Mutating a nanobody against a STAS domain protein

Target, a STAS domain-containing protein from Euryarchaeota: MDVEVREQDGAAIVTVEGRIDAASAEGLDEALTGVIGRGTKKVLINLEKAVYMSSSGLRVLLAKFKGLKREEGEMALCAPNADVYKVFTLAGVHEVFPIYMSMDEVFVETSPGRGRTIRFDEAD

Starting binder, a nanobody (VHH): QLQLVESGGGLVQAGGSLRLSCTASGSANVMGWFRQGPGKEREFVAVINWKGDIEYYVDSVKGRFTISRDNAKNTLYLQMNSLKSEDTAVYYCAASKLNNHRNGYWGKGTRVTVSS

Predicted structure:
Amino acid sequence: MDVEVREQDGAAIVTVEGRIDAASAEGLDEALTGVIGRGTKKVLINLEKAVYMSSSGLRVLLAKFKGLKREEGEMALCAPNADVYKVFTLAGVHEVFPIYMSMDEVFVETSPGRGRTIRFDEAD
Amino acid sequence: QLQLVESGGGLVQAGGSLRLSCTASGSANVMGWFRQGPGKEREFVAVINWKGDIEYYVDSVKGRFTISRDNAKNTLYLQMNSLKSEDTAVYYCAASKLNNHRNGYWGKGTRVTVSS
């Protein structure tokens, strides 16, 4: 499992590649702890390259989500494949996390030529 | 408030087909179908994004059920083919007005009974 962190628009985009299983869940936990420890309060987990998600990986994501919500931060999941999405539905994660079905759905263009920004606030 | 009204449920013989509809009172982004069989927890069936280009299905219905939507009519569909007795359930429409899949609105359900 590989993890890449990129900062954009006051949010951290955490891209996960490969298998998030019991052996690699600690690495995900450490990466997210680092991002949140730097004061980042908006975290997007980009799953477009993730092929597998275990219950250990889900527990890490849920723990970080709850911690961020207590700090008035936010966490969202993005672009799971169908197999990963199925795991989310079995665990009820789809009722807890904001889940975007593609990366294109996360970004909102703010003005022509200025690029796109990440929209976490879905109130309405 | 977004209101969802399901229709199209009924009694059908195994091997048969039904088409469920769900009409929303306004526009919705992500929409999906869930079902609850007798004595079981509610389970995911299918979900579709607003553009209609991403569809996910639970394994037990893949190849037999097709989710679709008509955004001009604010209507979600579930075409159910090759029905089996284990498909017997109350089917619920779910929707979000948000650009993400966290279901905030639910219909009252429509009952599907598959007889042998």

The site combines helical target residues, including Y85, K86, T89, H94 and E105, with loop residues around P80, P98, M101 and E122. Binder F34, F44, V47 and Y56 lie against the helical part, while binder V30, V47, I54 and Y56 surround target M101. The binder's third variable loop, CDR3, reaches target Y85, P98, E105 and E122.

All structures and binding effects described here are computed predictions, not measurements. Each mutant is compared with the template, the best design so far. Numbering is sequential along each chain, with no antibody scheme, and residues belong to the binder unless marked as the target's.

1. What does V47F+N49Y+N99K do to the starting design? Prediction: The modelled interaction gets much weaker, and the mutant cannot be placed reliably. In the template, V47 rests against target Y85 and M101, and both asparagines hydrogen-bond to target E105, N99 through that residue's backbone. The aromatic rings may crowd the site, or the polar bonds may be missed, but no single mutation can be blamed.

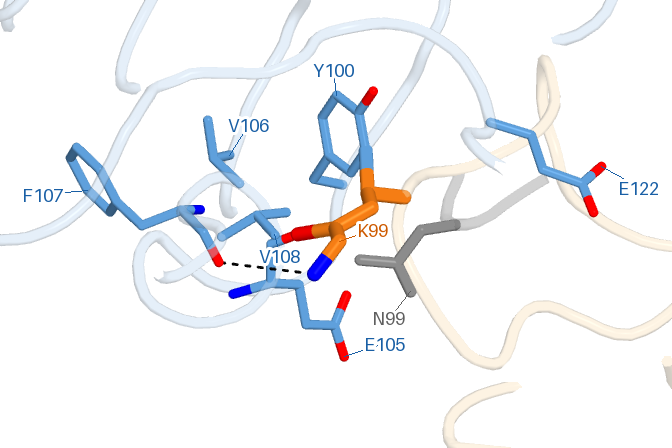
N99K near target Y100, E105 and E122, with the old side chain gray, the new one orange and target residues blue. Dashes in these pictures mark polar contacts in a single prediction; the description keeps to bonds found in a majority of the models.

2. How does I48R, at the start of CDR2, fare? Prediction: It underperforms badly in silico. I48 only grazes target M101, and the mutant has no dependable bound structure. So light a contact does not explain the loss. Possibly a long, charged side chain disturbs the nanobody's own hydrophobic packing.

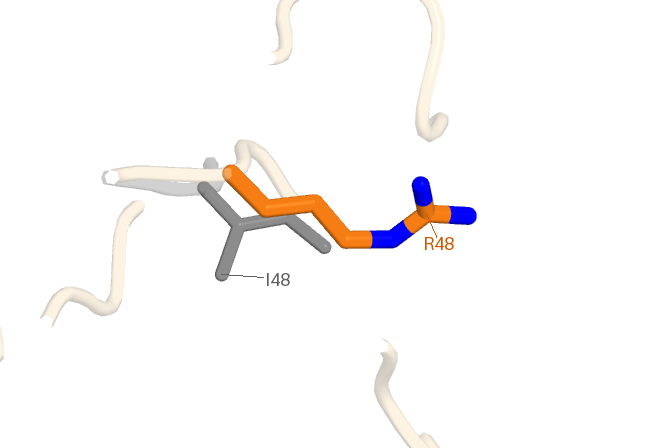
I48R, with no target residue close enough to be drawn.

3. Does E55T change anything? Prediction: It is expected to be harmless, with no gain either. Neither glutamate nor threonine keeps a lasting contact with the target, which fits the indifference to losing this negative charge. The template keeps E55.

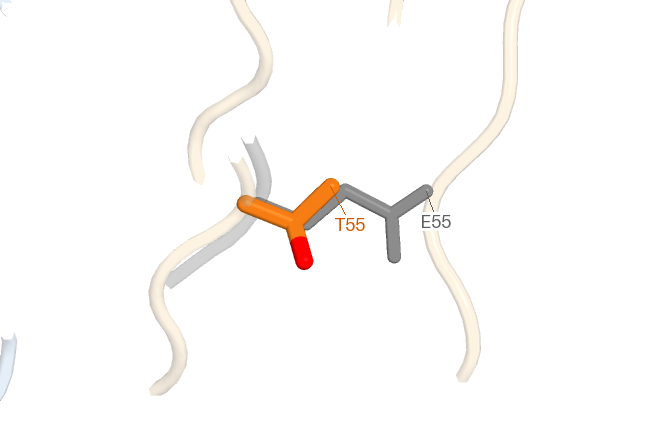
E55T on the binder, with no target residue within drawing range.

4. What follows from I54V in CDR2? Prediction: The modelled interaction stays about the same. Valine is one carbon smaller than isoleucine but also branches next to the backbone, and it still rests on target M101. That carbon appears dispensable, though removing it brings no advantage, so I54 stays.

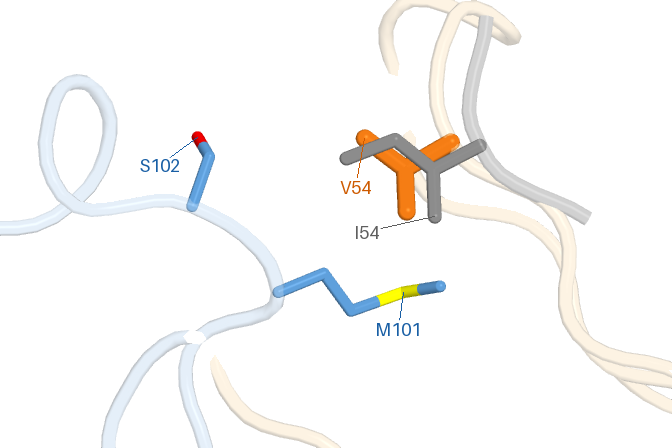
I54V beside target M101 and S102.

5. What is the effect of N103Y in CDR3? Prediction: The mutant roughly matches the template in silico. N103 has no regular partner, whereas tyrosine hydrogen-bonds to target Y85 and leans on target H94. The binder also shifts, bringing L98 onto target A123 and H101 onto target M101, while V30 leaves target M101 and F34 leaves target H94. Gains and losses seem to cancel, and the mutation is not kept.

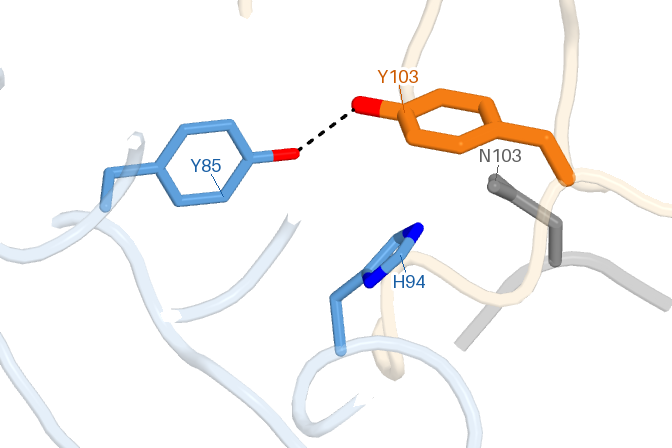
N103Y with target Y85 and H94.

6. How does I54L compare with the template? Prediction: The modelled interaction gets weaker. I54 lies against target M101, but the leucine mutant finds no convincing placement. Leucine matches isoleucine in size and branches one carbon farther out. Since valine is tolerated, branching next to the backbone may matter more here than volume.

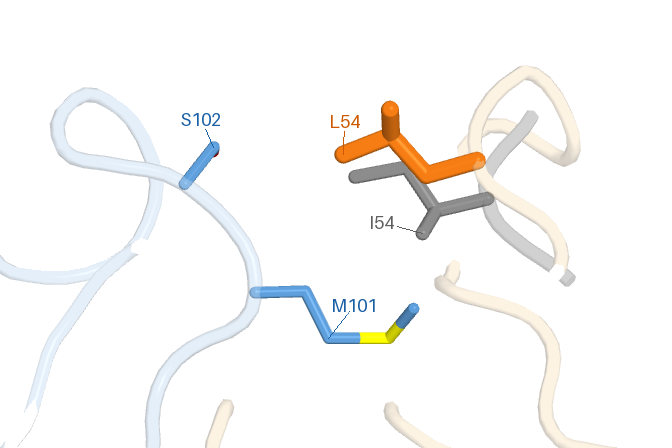
I54L next to target M101 and S102.

7. What happens with L98D+N99L+N100S? Prediction: The combination is computed to be harmful, and its bound arrangement is uncertain. In the template, L98 touches target E122, N99 bonds to the backbone of target E105, and N100 sits on target P98. An aspartate could be repelled by target E122, and leucine has no side-chain hydrogen bond to offer, but these possibilities cannot be separated.

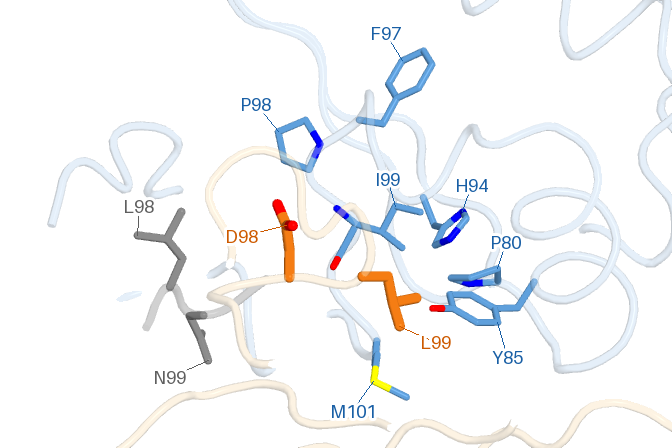
N99L and L98D laid onto the template's pose, with target Y85, H94, P98 and M101.

8. Where does N49S+G52S+R102P lead? Prediction: It falls far below the template in silico, with no trustworthy complex to inspect. The mutations replace N49, which bonds to target E105, and R102, which lies on target P98, along with G52, which has no consistent partner. Serine may be too short at 49, and losing a glycine or adding a proline restricts the shapes a loop can take. Any of these could contribute.

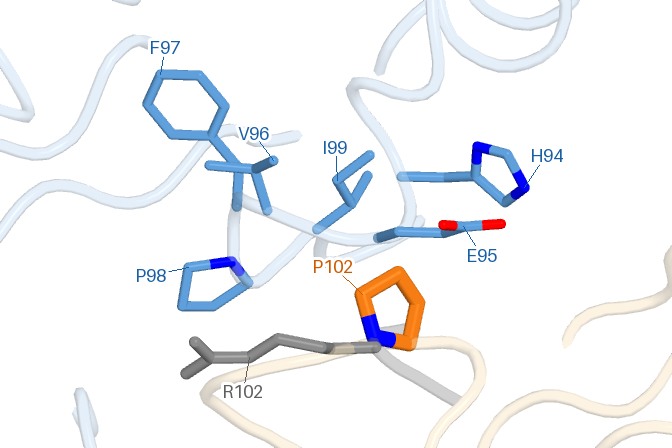
R102P beside the target stretch from H94 to I99.

9. What does Y56V, just past CDR2, do? Prediction: It weakens the modelled interaction. Y56 hydrogen-bonds to the backbone of target P80 and spreads across target N81, A82, Y85 and M101. The valine mutant cannot be positioned with confidence. Valine has neither the hydroxyl nor the broad ring, so it probably cannot span this patch.

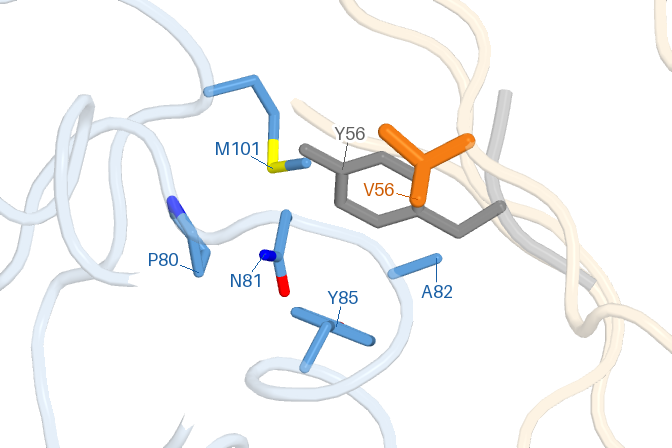
Y56V among target P80, N81, A82, Y85 and M101.

10. How does the design respond to N99G? Prediction: The mutant outperforms the template in silico. Asparagine's packing and hydrogen bond with target E105 disappear, and glycine only brushes target D121, while F44 gains a contact with target K86. These contacts hardly account for the improvement. Glycine may let CDR3 adopt a more comfortable backbone shape. This mutant becomes the template.

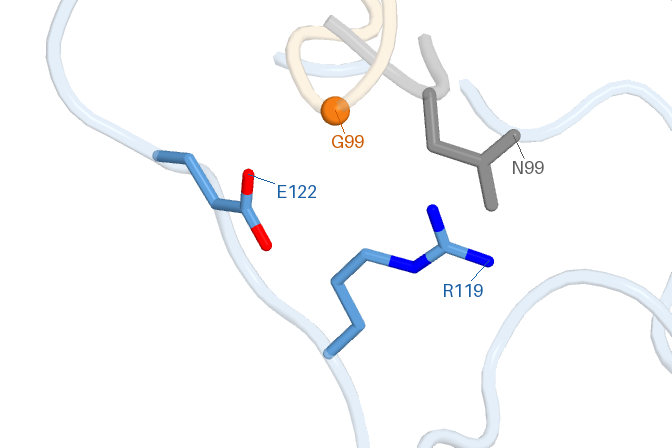
N99G near target R119 and E122, with the old binder laid onto the new pose.

11. With G99 in place, what does N100S do? Prediction: It is expected to be very harmful. N100 makes only a glancing contact with target D121, yet the serine mutant has no reliable placement. The contacts leave this unexplained, although asparagine might help shape the loop in this particular template.

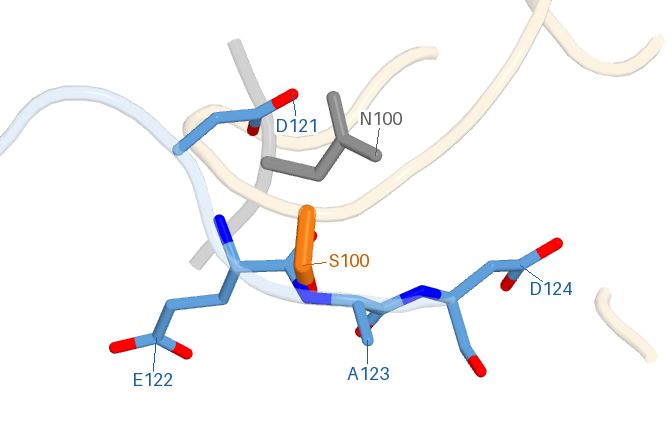
N100S laid onto the template's pose, beside target D121 to D124.

12. What comes of L98Y? Prediction: The modelled interaction gets weaker. L98 now just skims target E122, whereas tyrosine lies against both target R119 and E122. The ring may carry a cost in loop shape that is not visible in the contacts. Touching more of the target does not by itself improve a design.

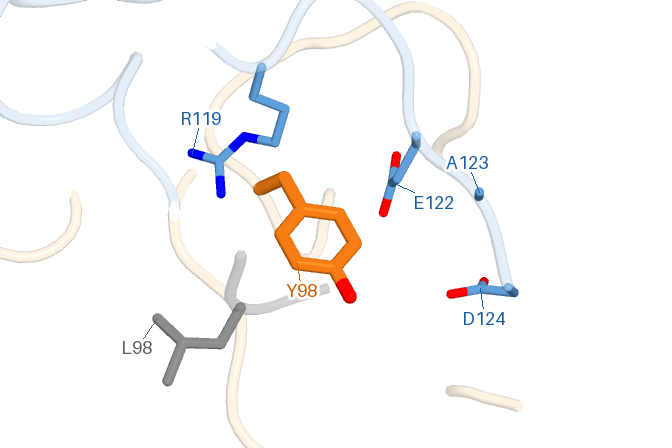
L98Y near target R119, E122 and D124, with the old binder laid onto the new pose.

13. How does E55T fare on the G99 template? Prediction: Here it underperforms in silico. As before, neither residue holds a contact with the target, so the interface offers no direct explanation. The same mutation is neutral in mutant 3, which suggests that its effect depends on the rest of the binder.

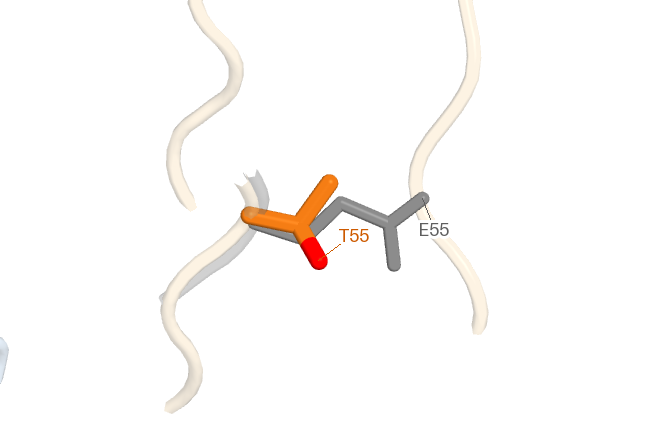
E55T, with no target residue near enough to appear.

14. What is the result of Y56D+R102Y+Y105F? Prediction: The modelled interaction becomes far weaker, and no bound arrangement is credible. The mutant gives up the Y56 ring that spans target P80 to M101, and the arginine that now touches target E95 and forms a salt bridge with target D121. Y105 has only a faint contact with target D124. Mutant 9 makes the loss of Y56 a plausible cause, but the other mutations may share the blame.

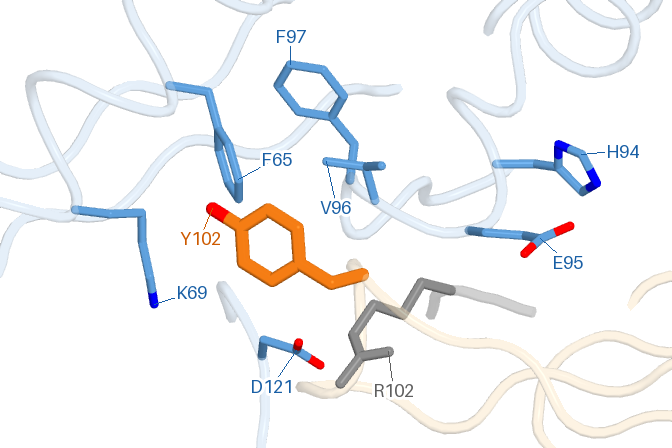
R102Y laid onto the template's pose, with target H94, E95, F97 and D121.

15. What happens when E55T+N100S+N103L are made together? Prediction: The mutant outperforms the template by a wide margin in silico. Where N103 only grazes target E95, L103 rests on target H94 and pairs with it through a backbone hydrogen bond. T55 lightly touches target M101, and S100, like the asparagine before it, brushes target D121. The binder shifts, so that Y56 adds packing on target P80 and a bond to the backbone of target M101, and V58 meets target K86. In exchange, V30 leaves target M101, Y56 leaves target N81, and D59 loses its salt bridge with target K86. E55T and N100S each underperform alone on this template, which suggests that the gain needs L103, whether by itself or in cooperation with them. All three enter the template.

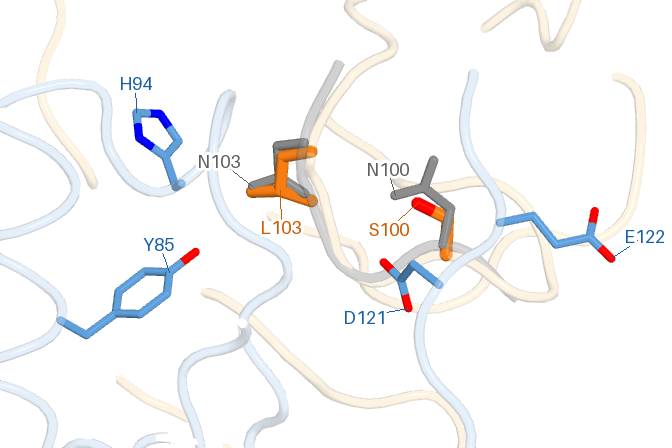
N103L and N100S with target Y85, H94, D121 and E122.

16. What does S100L do to this template? Prediction: It is computed to be strongly harmful. Serine sits lightly by target D121, whereas leucine settles among target P80, Y85, I99 and M101, its backbone bonding to target Y85 and I99. H101 makes new contacts with target F97 and I99, and V30 regains target M101. However, F34 loses target H94, and target M101 loses both its packing with V47 and its backbone bond with Y56. The hydrophobic side chain seems to pull CDR3 into a position that disrupts better contacts.

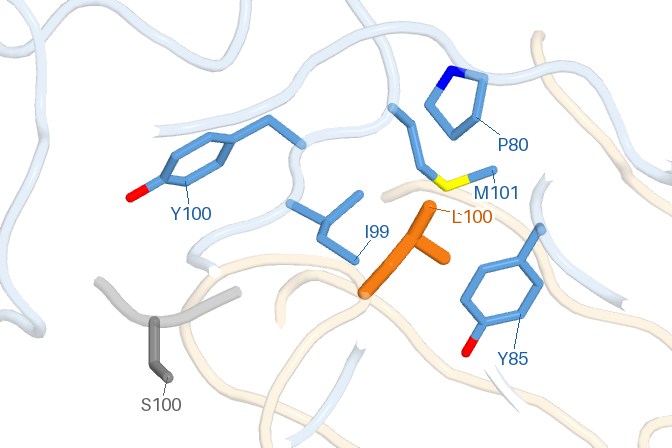
S100L among target P80, Y85, I99 and M101, with the old binder laid onto the new pose.

17. Does V47M make a difference? Prediction: The modelled interaction is essentially unchanged. Methionine lies against target Y85 and M101 just as valine does. Its longer, flexible chain can presumably adapt to the same nonpolar surface without adding anything useful. V47 stays.

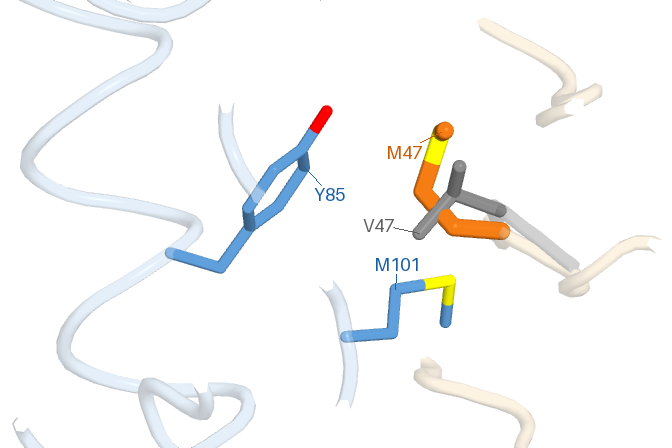
V47M against target Y85 and M101.

18. How does H101L turn out? Prediction: It underperforms severely in silico. H101 lies along target P98, I99 and Y100, pairs backbone to backbone with target I99, and bonds to target D121 through both its backbone and its side chain. Leucine keeps only the packing on target I99, and W106 also loses target H94. Histidine's flat, polar ring can pack and hydrogen-bond at once, which probably helps hold the loop in place.

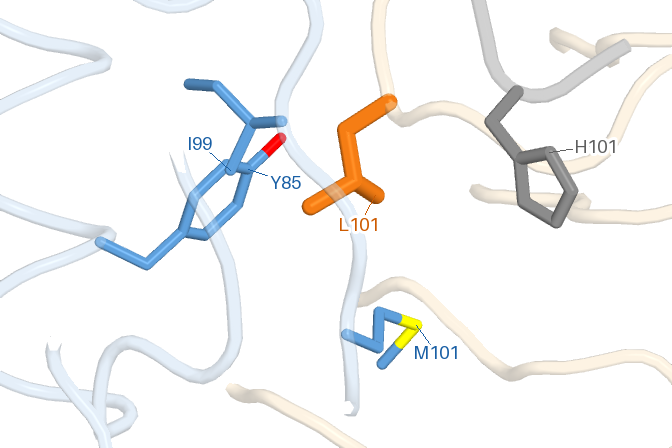
H101L near target Y85, I99 and M101, with the old binder laid onto the new pose.

19. What is the effect of R102I? Prediction: The modelled interaction gets stronger. Arginine lies on target V96, F97 and P98, bonds to the backbone of target E95 and forms a salt bridge with target D124. Isoleucine gives up those polar links and packs along target E95, V96, F97 and P98. A compact hydrophobic side chain may suit this largely nonpolar patch because it costs less to immobilize and to strip of water. The mutation is kept.

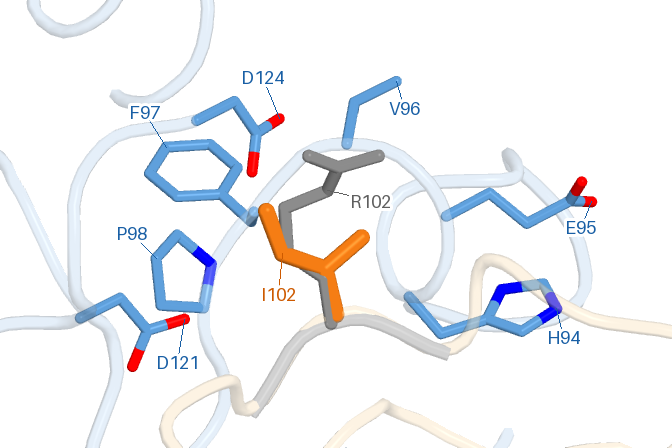
R102I with target E95, V96, F97, P98 and D124.

The best design overall is mutant 19, which carries E55T+N99G+N100S+R102I+N103L: QLQLVESGGGLVQAGGSLRLSCTASGSANVMGWFRQGPGKEREFVAVINWKGDITYYVDSVKGRFTISRDNAKNTLYLQMNSLKSEDTAVYYCAASKLGSHILGYWGKGTRVTVSS

It far outperforms the starting design in silico, and its interface is predicted with confidence.

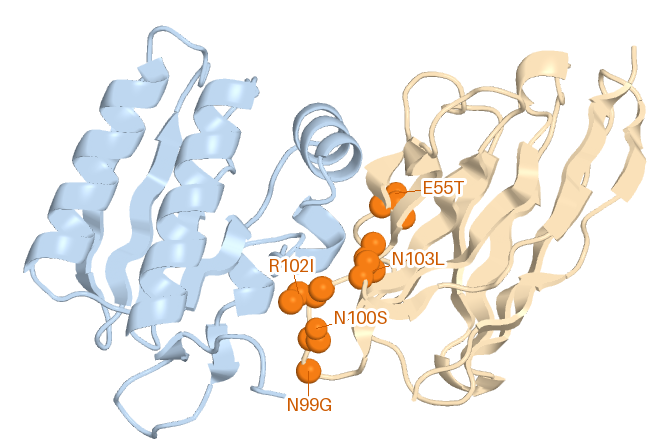
The whole final complex, with the target pale blue, the binder pale orange and the side chains that differ from the start as orange spheres.

The predictions favor a binder that covers target Y85 and M101 with aromatic and nonpolar side chains. Tyrosine at 56 supplies both broad packing and hydrogen bonds to the target backbone. Position 47 accepts valine or methionine, and position 54 prefers isoleucine or valine to leucine. Around these, F34 rests on target T89 and H94, F44 on target Y85, K86 and T89, and N49 bonds to target E105, though none of these is mutated alone. D59 ends up near the like charge of target D83, an untested possible weakness.

In CDR3, the predictions favor small residues at 99 and 100, histidine at 101 and hydrophobic residues at 102 and 103. The backbones of G99, H101 and L103 pair with those of target E122, I99 and H94, respectively. S100 and H101 bond to target D121, K97 forms a salt bridge with target D124, and I102, L103 and W106 together cover target H94 to P98. Serine at 100 and threonine at 55 are favored only in the combination with L103.

The predictions argue against arginine at 48, tyrosine at 98, leucine at 54, 100 or 101, and the loss of the ring at 56. Extra contacts from a larger side chain deserve particular caution when they displace existing ones at target H94 and M101.